Client: The target is Inositol monophosphatase family protein, and the sequence shown may be one domain of it: MTQRLHLVFGGELVTPERTEFKNVDDIHIVGMFPDYQSAHDAWKAEAQRTVDNAHMRYFIAHIHRLRDEEAEASPTEELG
The starting design is an antibody Fv, VH then VL, each chain numbered sequentially: VH: EVKLVESGGGLVQPGGSLRLSCATSGFTFSDYHMAWVRQPPGKALEWLAFIFRAAYEGTTDYSASVKGRFTISRDNSQSILYLQMNTLRAEDSATYYCARWESGIGSYIYWGQGTLVTVSA VL: QVLMTQTPLSLPVSLGDQASISCRSSQSLLNDKGNNKLEWYLQKPGQSPKLLIYKASNRASGVPDRFSGSGSGTDFTLKISRVEAEDLGVYYCFQGLGFPRTFGGGTKLEIK

Modelled complex:
Amino acid sequence: MTQRLHLVFGGELVTPERTEFKNVDDIHIVGMFPDYQSAHDAWKAEAQRTVDNAHMRYFIAHIHRLRDEEAEASPTEELG
Amino acid sequence: EVKLVESGGGLVQPGGSLRLSCATSGFTFSDYHMAWVRQPPGKALEWLAFIFRAAYEGTTDYSASVKGRFTISRDNSQSILYLQMNTLRAEDSATYYCARWESGIGSYIYWGQGTLVTVSA
Amino acid sequence: QVLMTQTPLSLPVSLGDQASISCRSSQSLLNDKGNNKLEWYLQKPGQSPKLLIYKASNRASGVPDRFSGSGSGTDFTLKISRVEAEDLGVYYCFQGLGFPRTFGGGTKLEIK
């Protein structure tokens, strides 16, 4: 199985309707995970832990796409 | 005025299926987490299932008693919460309530009046 | 799963009595913000549950001050200083810390 890295992170948003963080320095880095399922489990645990705070949001970033891009092109090339 | 109205209860045989609905009004439904809670006749309240607000893309959780048999879902465009109940058993006989999660206090303030499900041969 | 144990199961009272209901959880309900995620609900006959207390000790809007909640960690108490007729029904404690959420078994407050 090929390692497909996922980053889980989150923090307090300015409003629940937007994805702008109130303070970028306070972003919680949960961890890097070797597959989507392990990342999703961690993301869900944080969503459940912070359910009382409507401004808290957690995200999964598909970091493996950047590594795939590095294998084919310059590390400065974009992709989301 | 926040309003929650359950429907879809009734008599069903063991092993059967039933879908409950919770019609909501008076608030922006997609912004709220929602839950189902049941109460067998003469017994305690039992928390059953939870669905996160629309931004959490269908994230759910269940009590052990119904996991794998029941499915909570939502239609955010129509402001309706659902509970699909499969493989029904006699012990699933209860009044079923929907409730809205209040993130500011972390509690359930708004409840429906309930819909009765009876599972009987 | 967090187990919630309520005592007593039935609490007969006369109007005007003081009443006390206990709830014990199988694990601490204190969250990482320092809040006890313990709630009390009252269910009157034929009605849906009504929130009385949240975060162990905060009265919900419209709840009379004769209701008070206390406790921390695993041991919690609901007190009613002078029972009135509208207080009769079944009281439930509820933990809002872990998934799945869980209710206690209920305490029926009833007239002697």
């Amino acid at each position: 199985m090929t390692q497909r890295l996922h980053l889980v992170f989150g923090g307090e948003l300015v409003t629940p309707e937007r994805t702008e963080f109130k303070n970028v320095d306070d972003i919680h880095i949960v961890g890097m995970f070797p597959d989507y399922q392990s990342a999703h489990d961690a993301w869900k645990a944080e969503a459940q832990r912070t359910v009382d705070n409507a401004h808290m949001r957690y995200f999964i970033a598909h970091i493996h796409r950047l590594r795939d891009e590095e294998a084919e092109a310059s590390p400065t090339e974009e992709l989301g | 005025e926040v309003k929650l109205v359950e429907s879809g209860g009734g008599l069903v045989q063991p092993g059967g299926s039933l879908r409950l609905s919770c019609a909501t009004s008076g608030f922006t439904f997609s912004d709220y987490h929602m839950a189902w809670v049941r109460q067998p006749p003469g017994k305690a309240l039992e928390w059953l299932a939870f669905i996160f607000r629309a931004a959490y893309e269908g994230t759910t959780d269940y009590s052990a008693s119904v996991k794998g048999r029941f499915t909570i879902s939502r239609d955010n465009s129509q402001s309706i919460l659902y509970l699909q109940m499969n493989t029904l058993r006699a012990e699933d006989s209860a009044t079923y309530y929907c409730a809205r999660w209040e993130s500011g206090i972390g509690s359930y303030i708004y409840w429906g009046q309930g819909t009765l499900v009876t599972v009987s041969a | 799963q967090v187990l919630m144990t309520q005592t007593p199961l039935s609490l007969p009272v006369s109007l005007g009595d003081q009443a006390s209901i206990s709830c014990r959880s199988s694990q601490s309900l204190l969250n990482d913000k320092g809040n006890n995620k313990l709630e009390w609900y009252l269910q009157k006959p034929g009605q849906s549950p009504k929130l009385l207390i949240y975060k162990a000790s905060n009265r919900a809007s419209g709840v009379p001050d004769r209701f008070s909640g206390s406790g921390s960690g695993t041991d919690f108490t609901l007190k009613i200083s002078r029972v009135e007729a509208e207080d009769l029904g079944v009281y439930y404690c509820f933990q809002g810390l872990g998934f799945p959420r869980t209710f206690g078994g209920g305490t029926k407050l009833e007239i002697k």
Every structure and every binding outcome discussed here is computed, not measured.

Client: The first round makes one substitution in CDR-H2, VH A55V. How does it do?

Consultant: It is expected to bind about as well as the starting design, which stays the best design so far. Ala55 has only slight contact with the target's Arg57, while the larger Val55 packs against it. The extra contact doesn't translate into a predicted gain, and the contacts don't say why.

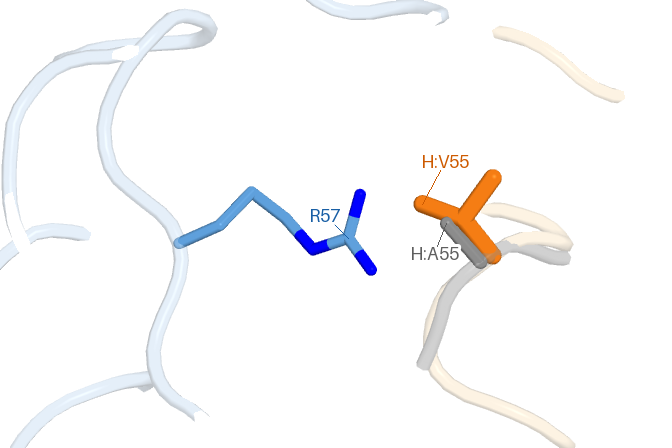
VH A55V beside the target's Arg57, with the old side chain in gray, the new one in orange and the target in blue. These views use one predicted model apiece and draw its polar contacts as dashes; the text counts only contacts that most of the models share.

Client: Next is VH G106F, in CDR-H3, again on the starting design. What happens when glycine becomes a large aromatic?

Consultant: This one is expected to be a weaker binder, so the starting design is kept. Gly106 lies near the target's Asp52 and makes little contact with it. The model can't place Phe106 with confidence. A likely reason is bulk, since glycine has no side chain to accommodate and phenylalanine has a large one.

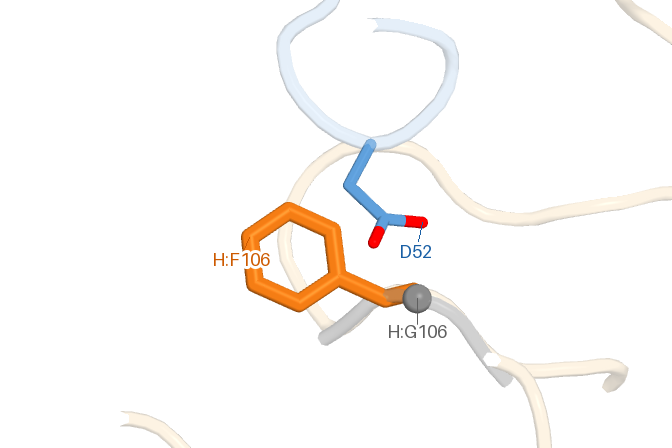
VH G106F near the target's Asp52.

Client: And VH G106R at the same position? Arginine is large too, but it carries a positive charge, and Asp52 is negative.

Consultant: It underperforms in silico by a wide margin, and the starting design remains the base. Opposite charges might suggest a salt bridge with Asp52, but the model gives no reliable position for Arg106. The slight contact made by Gly106 is replaced by nothing dependable. Size again seems the simplest explanation, with charge offering no visible rescue.

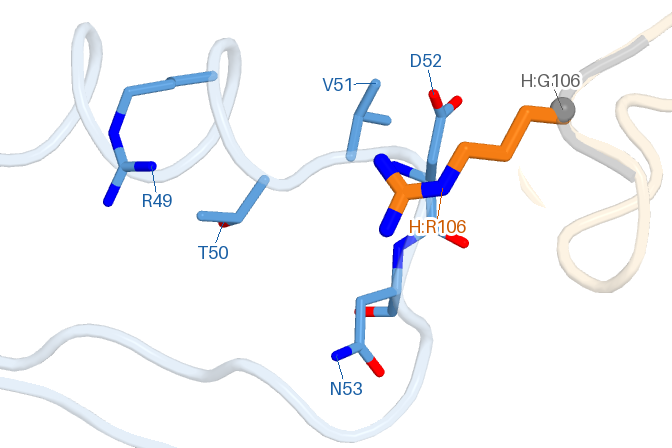
VH G106R laid onto the earlier design's pose, near the target's Arg49, Thr50, Val51, Asp52 and Asn53.

Client: The next round joins two substitutions, one in CDR-H2 and one in CDR-L1: VH Y56W + VL D32Q. Does the pair help?

Consultant: No, the pair is less likely to bind, by the model, and it isn't carried forward. VH Tyr56 packs on the target's Trp43, Ala47 and Arg57, and its side chain hydrogen-bonds to the backbone of Met56. Trp56 still packs on Trp43 and Ala47 but swaps Arg57 for Tyr58, and the hydrogen bond disappears. On the other chain, VL Asp32 forms a salt bridge with Arg49, whereas Gln32 has only slight contact there. Both changes give up a polar interaction, which may explain the drop, but this round can't divide the blame.

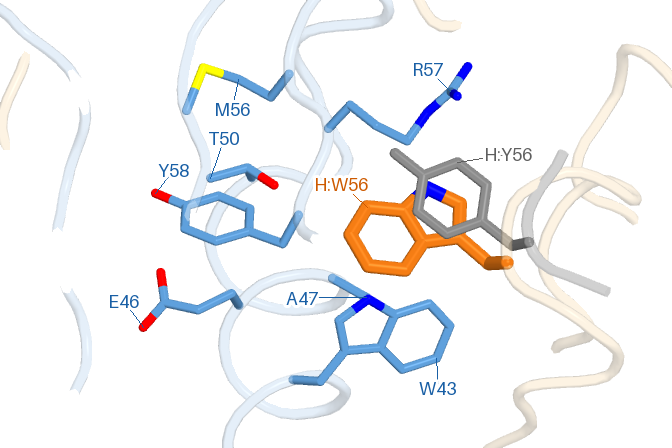
VH Y56W among the target's Trp43, Glu46, Ala47, Thr50, Met56, Arg57 and Tyr58.

Client: Back to CDR-H3 and the starting design, with VH G106Y. Does tyrosine's hydroxyl make a difference?

Consultant: Not enough of one: the variant is expected to be a weaker binder and is set aside. Tyr106 finds no lasting contact with the target. The neighboring VH Gly104 does gain a backbone-to-backbone hydrogen bond with Asp52, yet the prediction still falls. Phe, Arg and Tyr all do worse than Gly106, consistent with little room for a large side chain here.

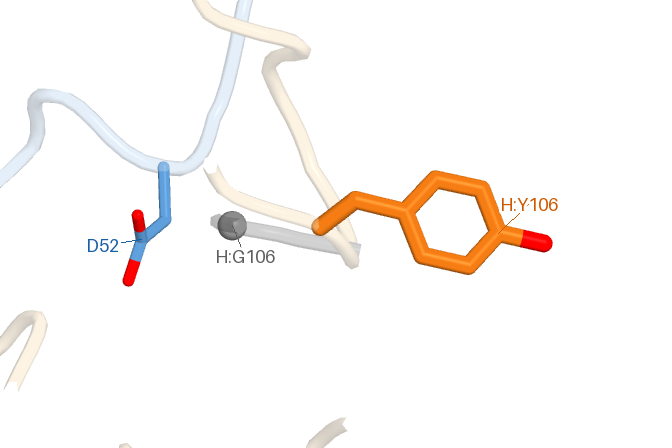
VH G106Y near the target's Asp52.

Client: Now a CDR-H2 pair, VH F52L + R53E. Leucine stays hydrophobic, and glutamate reverses a charge near the target's Arg57. What does the model say?

Consultant: The pair is expected to be a much weaker binder, so the starting design stands. Phe52 packs on the target's Ala47, Gln48 and Val51, and Arg53 sits close to Arg57, a like charge. Glu53 might look better matched to Arg57, but neither new side chain is placed with confidence. Losing the aromatic contact of Phe52 may matter, though with both positions changed the cause remains open.

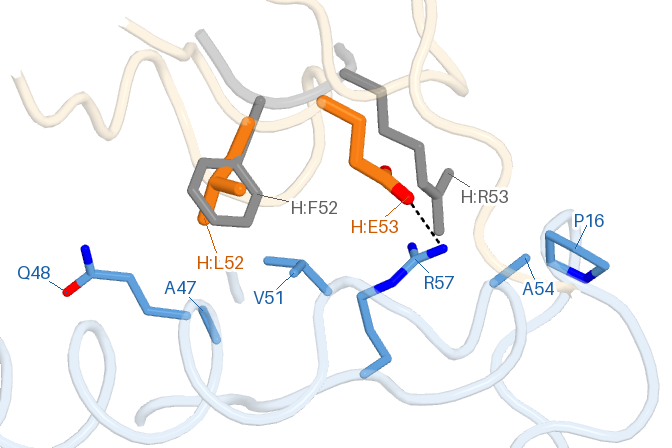
VH F52L + R53E near the target's Pro16, Ala47, Gln48, Val51, Ala54 and Arg57.

Client: What about VL D32Q alone, without the change at VH Tyr56?

Consultant: Alone, it still underperforms in silico, and the starting design is retained. Asp32 in CDR-L1 has a salt bridge with the target's Arg49, and Gln32 keeps only a hydrogen bond to it. Glutamine is polar but uncharged, so the lost charge pairing is the likely reason. This substitution is therefore unfavorable by itself, while the share due to Y56W in the earlier pair stays unknown.

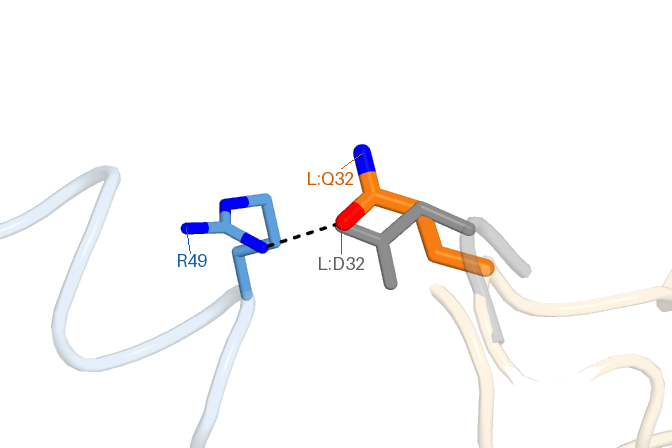
VL D32Q beside the target's Arg49.

Client: The next round removes a side chain from CDR-H2: VH F50G. How much does Phe50 matter?

Consultant: A great deal, it seems: without it the design is far less likely to bind, by the model, and the substitution is rejected. Phe50 packs on the target's Val51, a hydrophobic residue in a loop. Gly50 has no side chain to replace that contact, and its position isn't predicted with confidence. Loss of hydrophobic surface is a plausible cause.

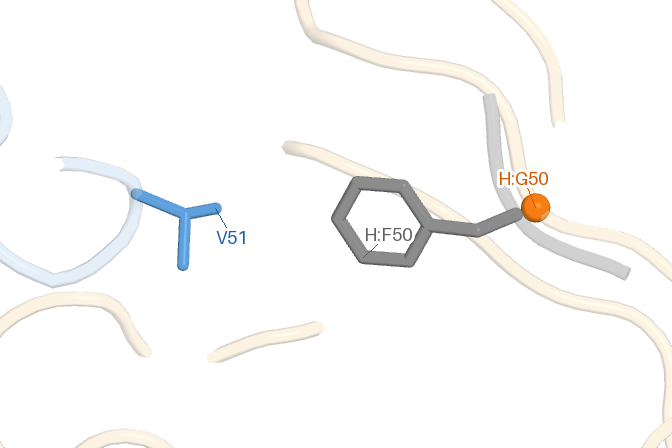
VH F50G near the target's Val51.

Client: Then VH H33D, in CDR-H1, on the same starting design. Is an acidic residue tolerated?

Consultant: Yes, the variant is expected to bind about as well as the starting design, though that gives no reason to adopt it. His33 and Asp33 both make only slight contact with the target's Val51. Elsewhere, VH Ala55 gains a backbone hydrogen bond to Arg57, and the side chain of VH Tyr56 gains one to the backbone of Tyr58. VH Arg53 no longer sits close to Arg57. These shifts bring no clear net change.

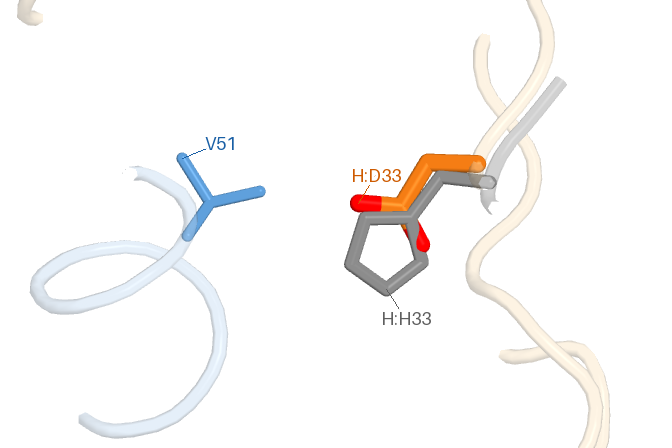
VH H33D near the target's Val51.

Client: Now A55V returns with a CDR-H3 partner: VH A55V + S103F. What does the combination do?

Consultant: It outperforms the starting design in silico and becomes the best design so far. Val55 again packs on the target's Arg57. Ser103 only grazes Val51, Asp52 and Ala54, whereas Phe103 packs on Asp52, Asn53 and Ala54. The side chain of VH Arg53 also gains a hydrogen bond to the backbone of Ala54, while VH Trp101 stops packing on Val51. Since A55V alone changes little, the gain appears to need S103F, probably through its larger contact surface. S103F isn't tested alone, so a joint effect remains possible.

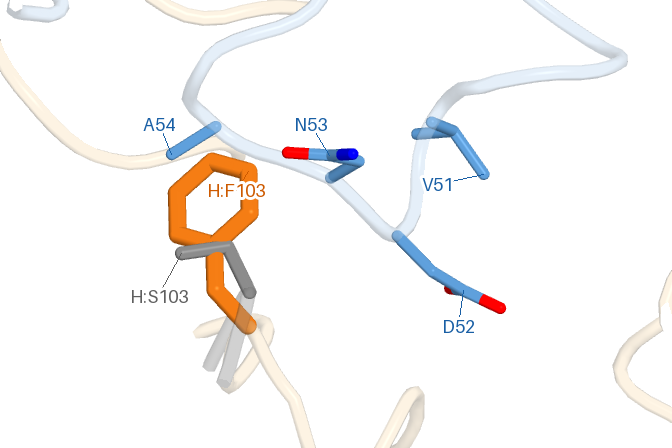
VH S103F near the target's Val51, Asp52, Asn53 and Ala54.

Client: On that new base, the next substitution is VL R101K, in CDR-L3. One positive charge replaces another, so does anything change?

Consultant: It does: the variant is expected to be a stronger binder and becomes the new base. The direct contacts hardly explain it, because Arg101 and Lys101 both touch the target's Val51 only lightly. The visible changes are on VH, where Trp101 now packs on Asp52 and hydrogen-bonds to it, and Gly104 adds a backbone hydrogen bond to the same residue. How the VL substitution would cause them is unclear.

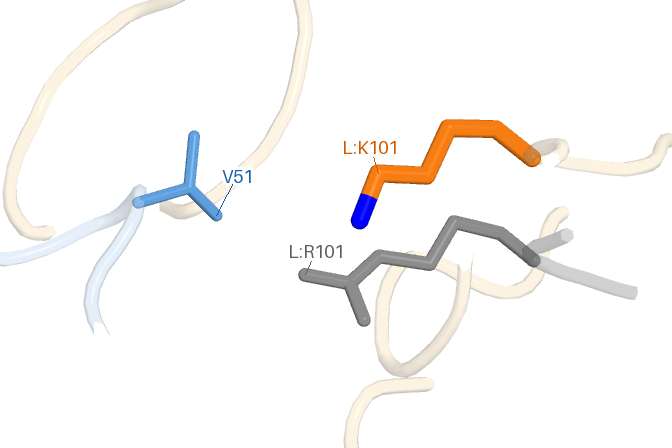
VL R101K near the target's Val51.

Client: The following round changes both chains, with VH E57W in CDR-H2 and VL F99V in CDR-L3. How does E57W + F99V fare?

Consultant: The pair is less likely to bind, by the model, than the best design so far, which is kept. VH Glu57 has a marginal contact with the target's Pro75, and Trp57 has no stable one. VL Phe99 packs on Gln48 and Val51, but Val99 reaches only Gln48. VH Arg53 gains a side-chain hydrogen bond to the backbone of Pro16, while VH Trp101 loses its hydrogen bond to Asp52. The smaller side chain at VL position 99 may contribute, but the two substitutions can't be separated.

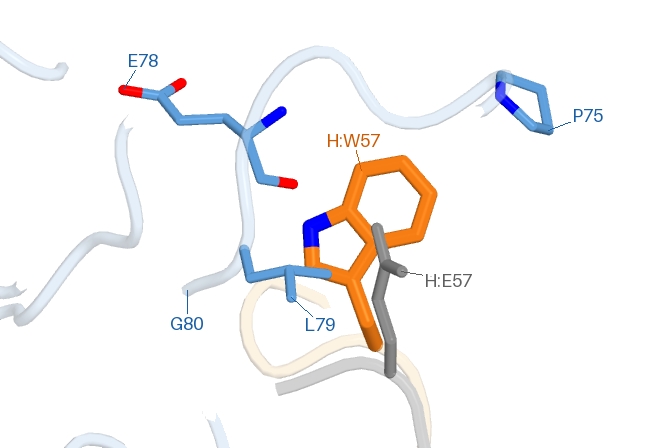
VH E57W near the target's Pro75, Glu78, Leu79 and Gly80.

Client: VH G104Y comes next, in CDR-H3. Does a large side chain work at this glycine?

Consultant: It is tolerated, with predicted binding about level, so the best design so far doesn't change. Tyr104 keeps Gly104's backbone hydrogen bonds with the target's Asp52. It also packs on Asn53 and adds hydrogen bonds to Asn53, His55 and the backbone of Ala54. Meanwhile, VH Trp101 shifts its packing from Asp52 to Val51. Many added contacts bring no predicted gain, and the contacts alone don't explain why.

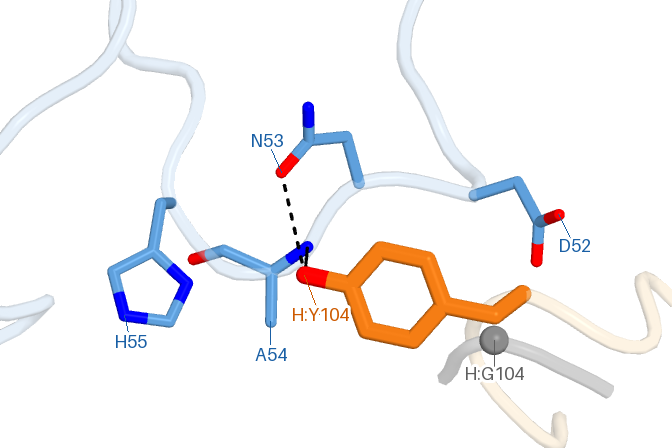
VH G104Y near the target's Asp52, Asn53, Ala54 and His55.

Client: What if that neighboring tryptophan is replaced, with VH W101H, also in CDR-H3?

Consultant: This round outperforms the best design so far in silico and takes its place. Like Trp101, His101 packs on the target's Asp52 and hydrogen-bonds to it. VH Gly104 and Gly106 each lose a backbone hydrogen bond to Asp52, so a contact tally doesn't account for the gain. Histidine's smaller aromatic ring may simply fit better while keeping the polar interaction.

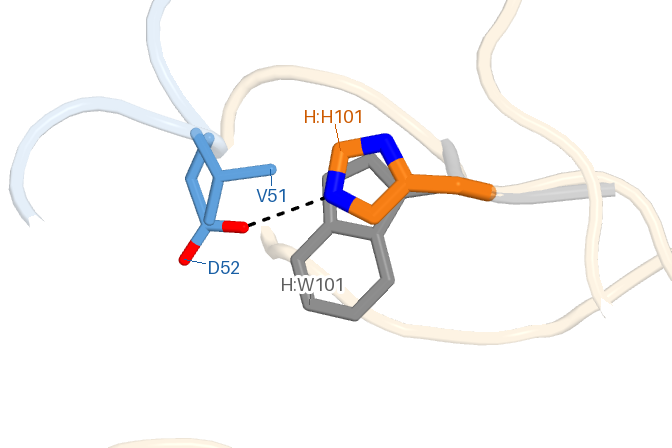
VH W101H near the target's Val51 and Asp52.

Client: With His101 in place, the next round revisits CDR-H2 with VH F50I. Can another hydrophobic residue stand in for Phe50?

Consultant: Not by this prediction: it is expected to be a much weaker binder, and His101's design remains the base. Phe50 packs on the target's Val51, while Ile50 makes only light contact. VH Tyr56 also stops packing on Arg57, and VH Thr59 stops packing on Trp43. Arg53 gains a side-chain hydrogen bond to the backbone of Met56, but that doesn't offset the predicted loss. With Gly50 also far worse, a large aromatic side chain seems to be what suits Val51.

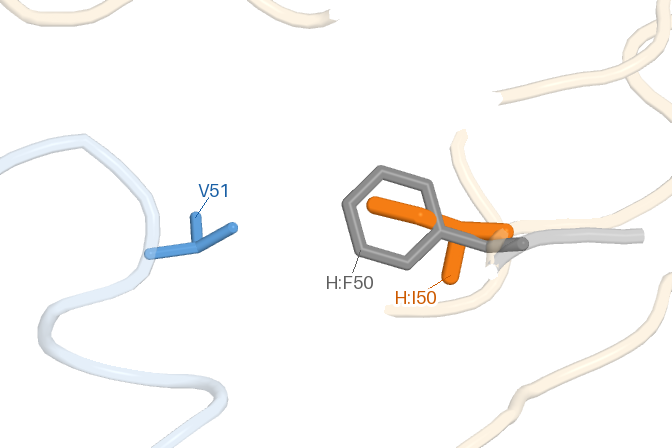
VH F50I near the target's Val51.

Client: And VH H33V, in CDR-H1, on that same base?

Consultant: It underperforms in silico by a large margin and isn't adopted. In this design, His33 packs on the target's Val51 and its side chain hydrogen-bonds to that residue's backbone. Val33 has only slight contact, and VH Phe50 stops packing on Val51 too. VH Tyr56 also switches its hydrogen bond from the backbone of Met56 to that of Tyr58. Valine can't replace histidine's side-chain hydrogen bond, which is a likely part of the loss.

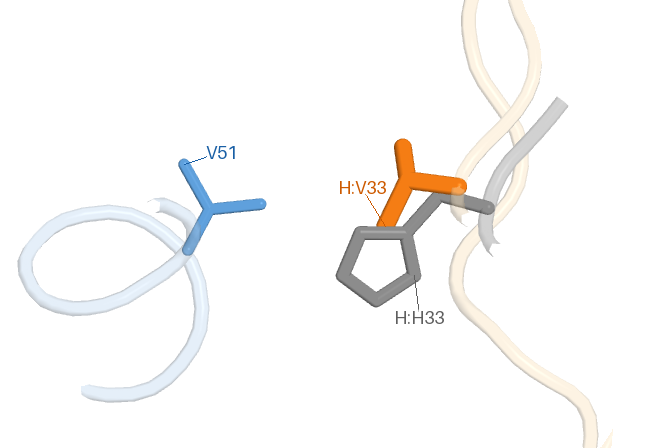
VH H33V near the target's Val51.

Client: Which design finishes as the best?

Consultant: The one carrying VH A55V + S103F + W101H and VL R101K. It is expected to be a much stronger binder than the starting design. Its sequence, VH then VL: VH: EVKLVESGGGLVQPGGSLRLSCATSGFTFSDYHMAWVRQPPGKALEWLAFIFRAVYEGTTDYSASVKGRFTISRDNSQSILYLQMNTLRAEDSATYYCARHEFGIGSYIYWGQGTLVTVSA VL: QVLMTQTPLSLPVSLGDQASISCRSSQSLLNDKGNNKLEWYLQKPGQSPKLLIYKASNRASGVPDRFSGSGSGTDFTLKISRVEAEDLGVYYCFQGLGFPKTFGGGTKLEIK

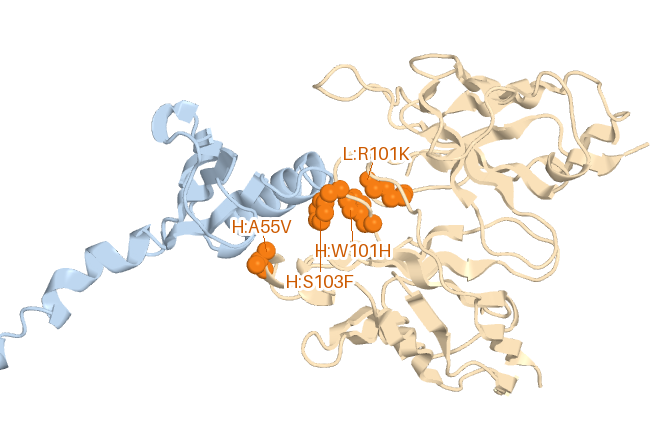
The whole final complex, with the target in pale blue, the binder in pale orange and the side chains that differ from the start as orange spheres.

Client: So what does this target want from a binder?

Consultant: The predictions favor an aromatic CDR-H2 surface against the target's helix and the loop after it. Phe50 is the clearest case, since both Gly and Ile are far worse against Val51. Phe52 and Tyr56 also look worth keeping, but they are changed only alongside other residues, so their separate value is uncertain.

Around Asp52, the predictions favor His over Trp at VH position 101 and a large aromatic at 103, the latter seen only together with Val55. Keep Gly106, because Phe, Tyr and Arg all do worse. Position 104 accepts Gly or Tyr about equally.

VH His33 is best kept in the final design, where Val is far worse. Asp is tolerated there only in the starting design, before His33 gains its closer contacts. On VL, an acid at position 32 suits Arg49, and Lys is preferred to Arg at 101 for reasons the contacts don't reveal. Phe99 is a cautious keep, as its only test is paired. VL Lys37 forms a salt bridge with Asp52 in the model but is never varied.

The main things to avoid are bulk at VH position 106, loss of the aromatic at VH position 50 and loss of the negative charge at VL position 32. Added contacts alone are a poor guide: A55V and G104Y both gain them without a predicted improvement.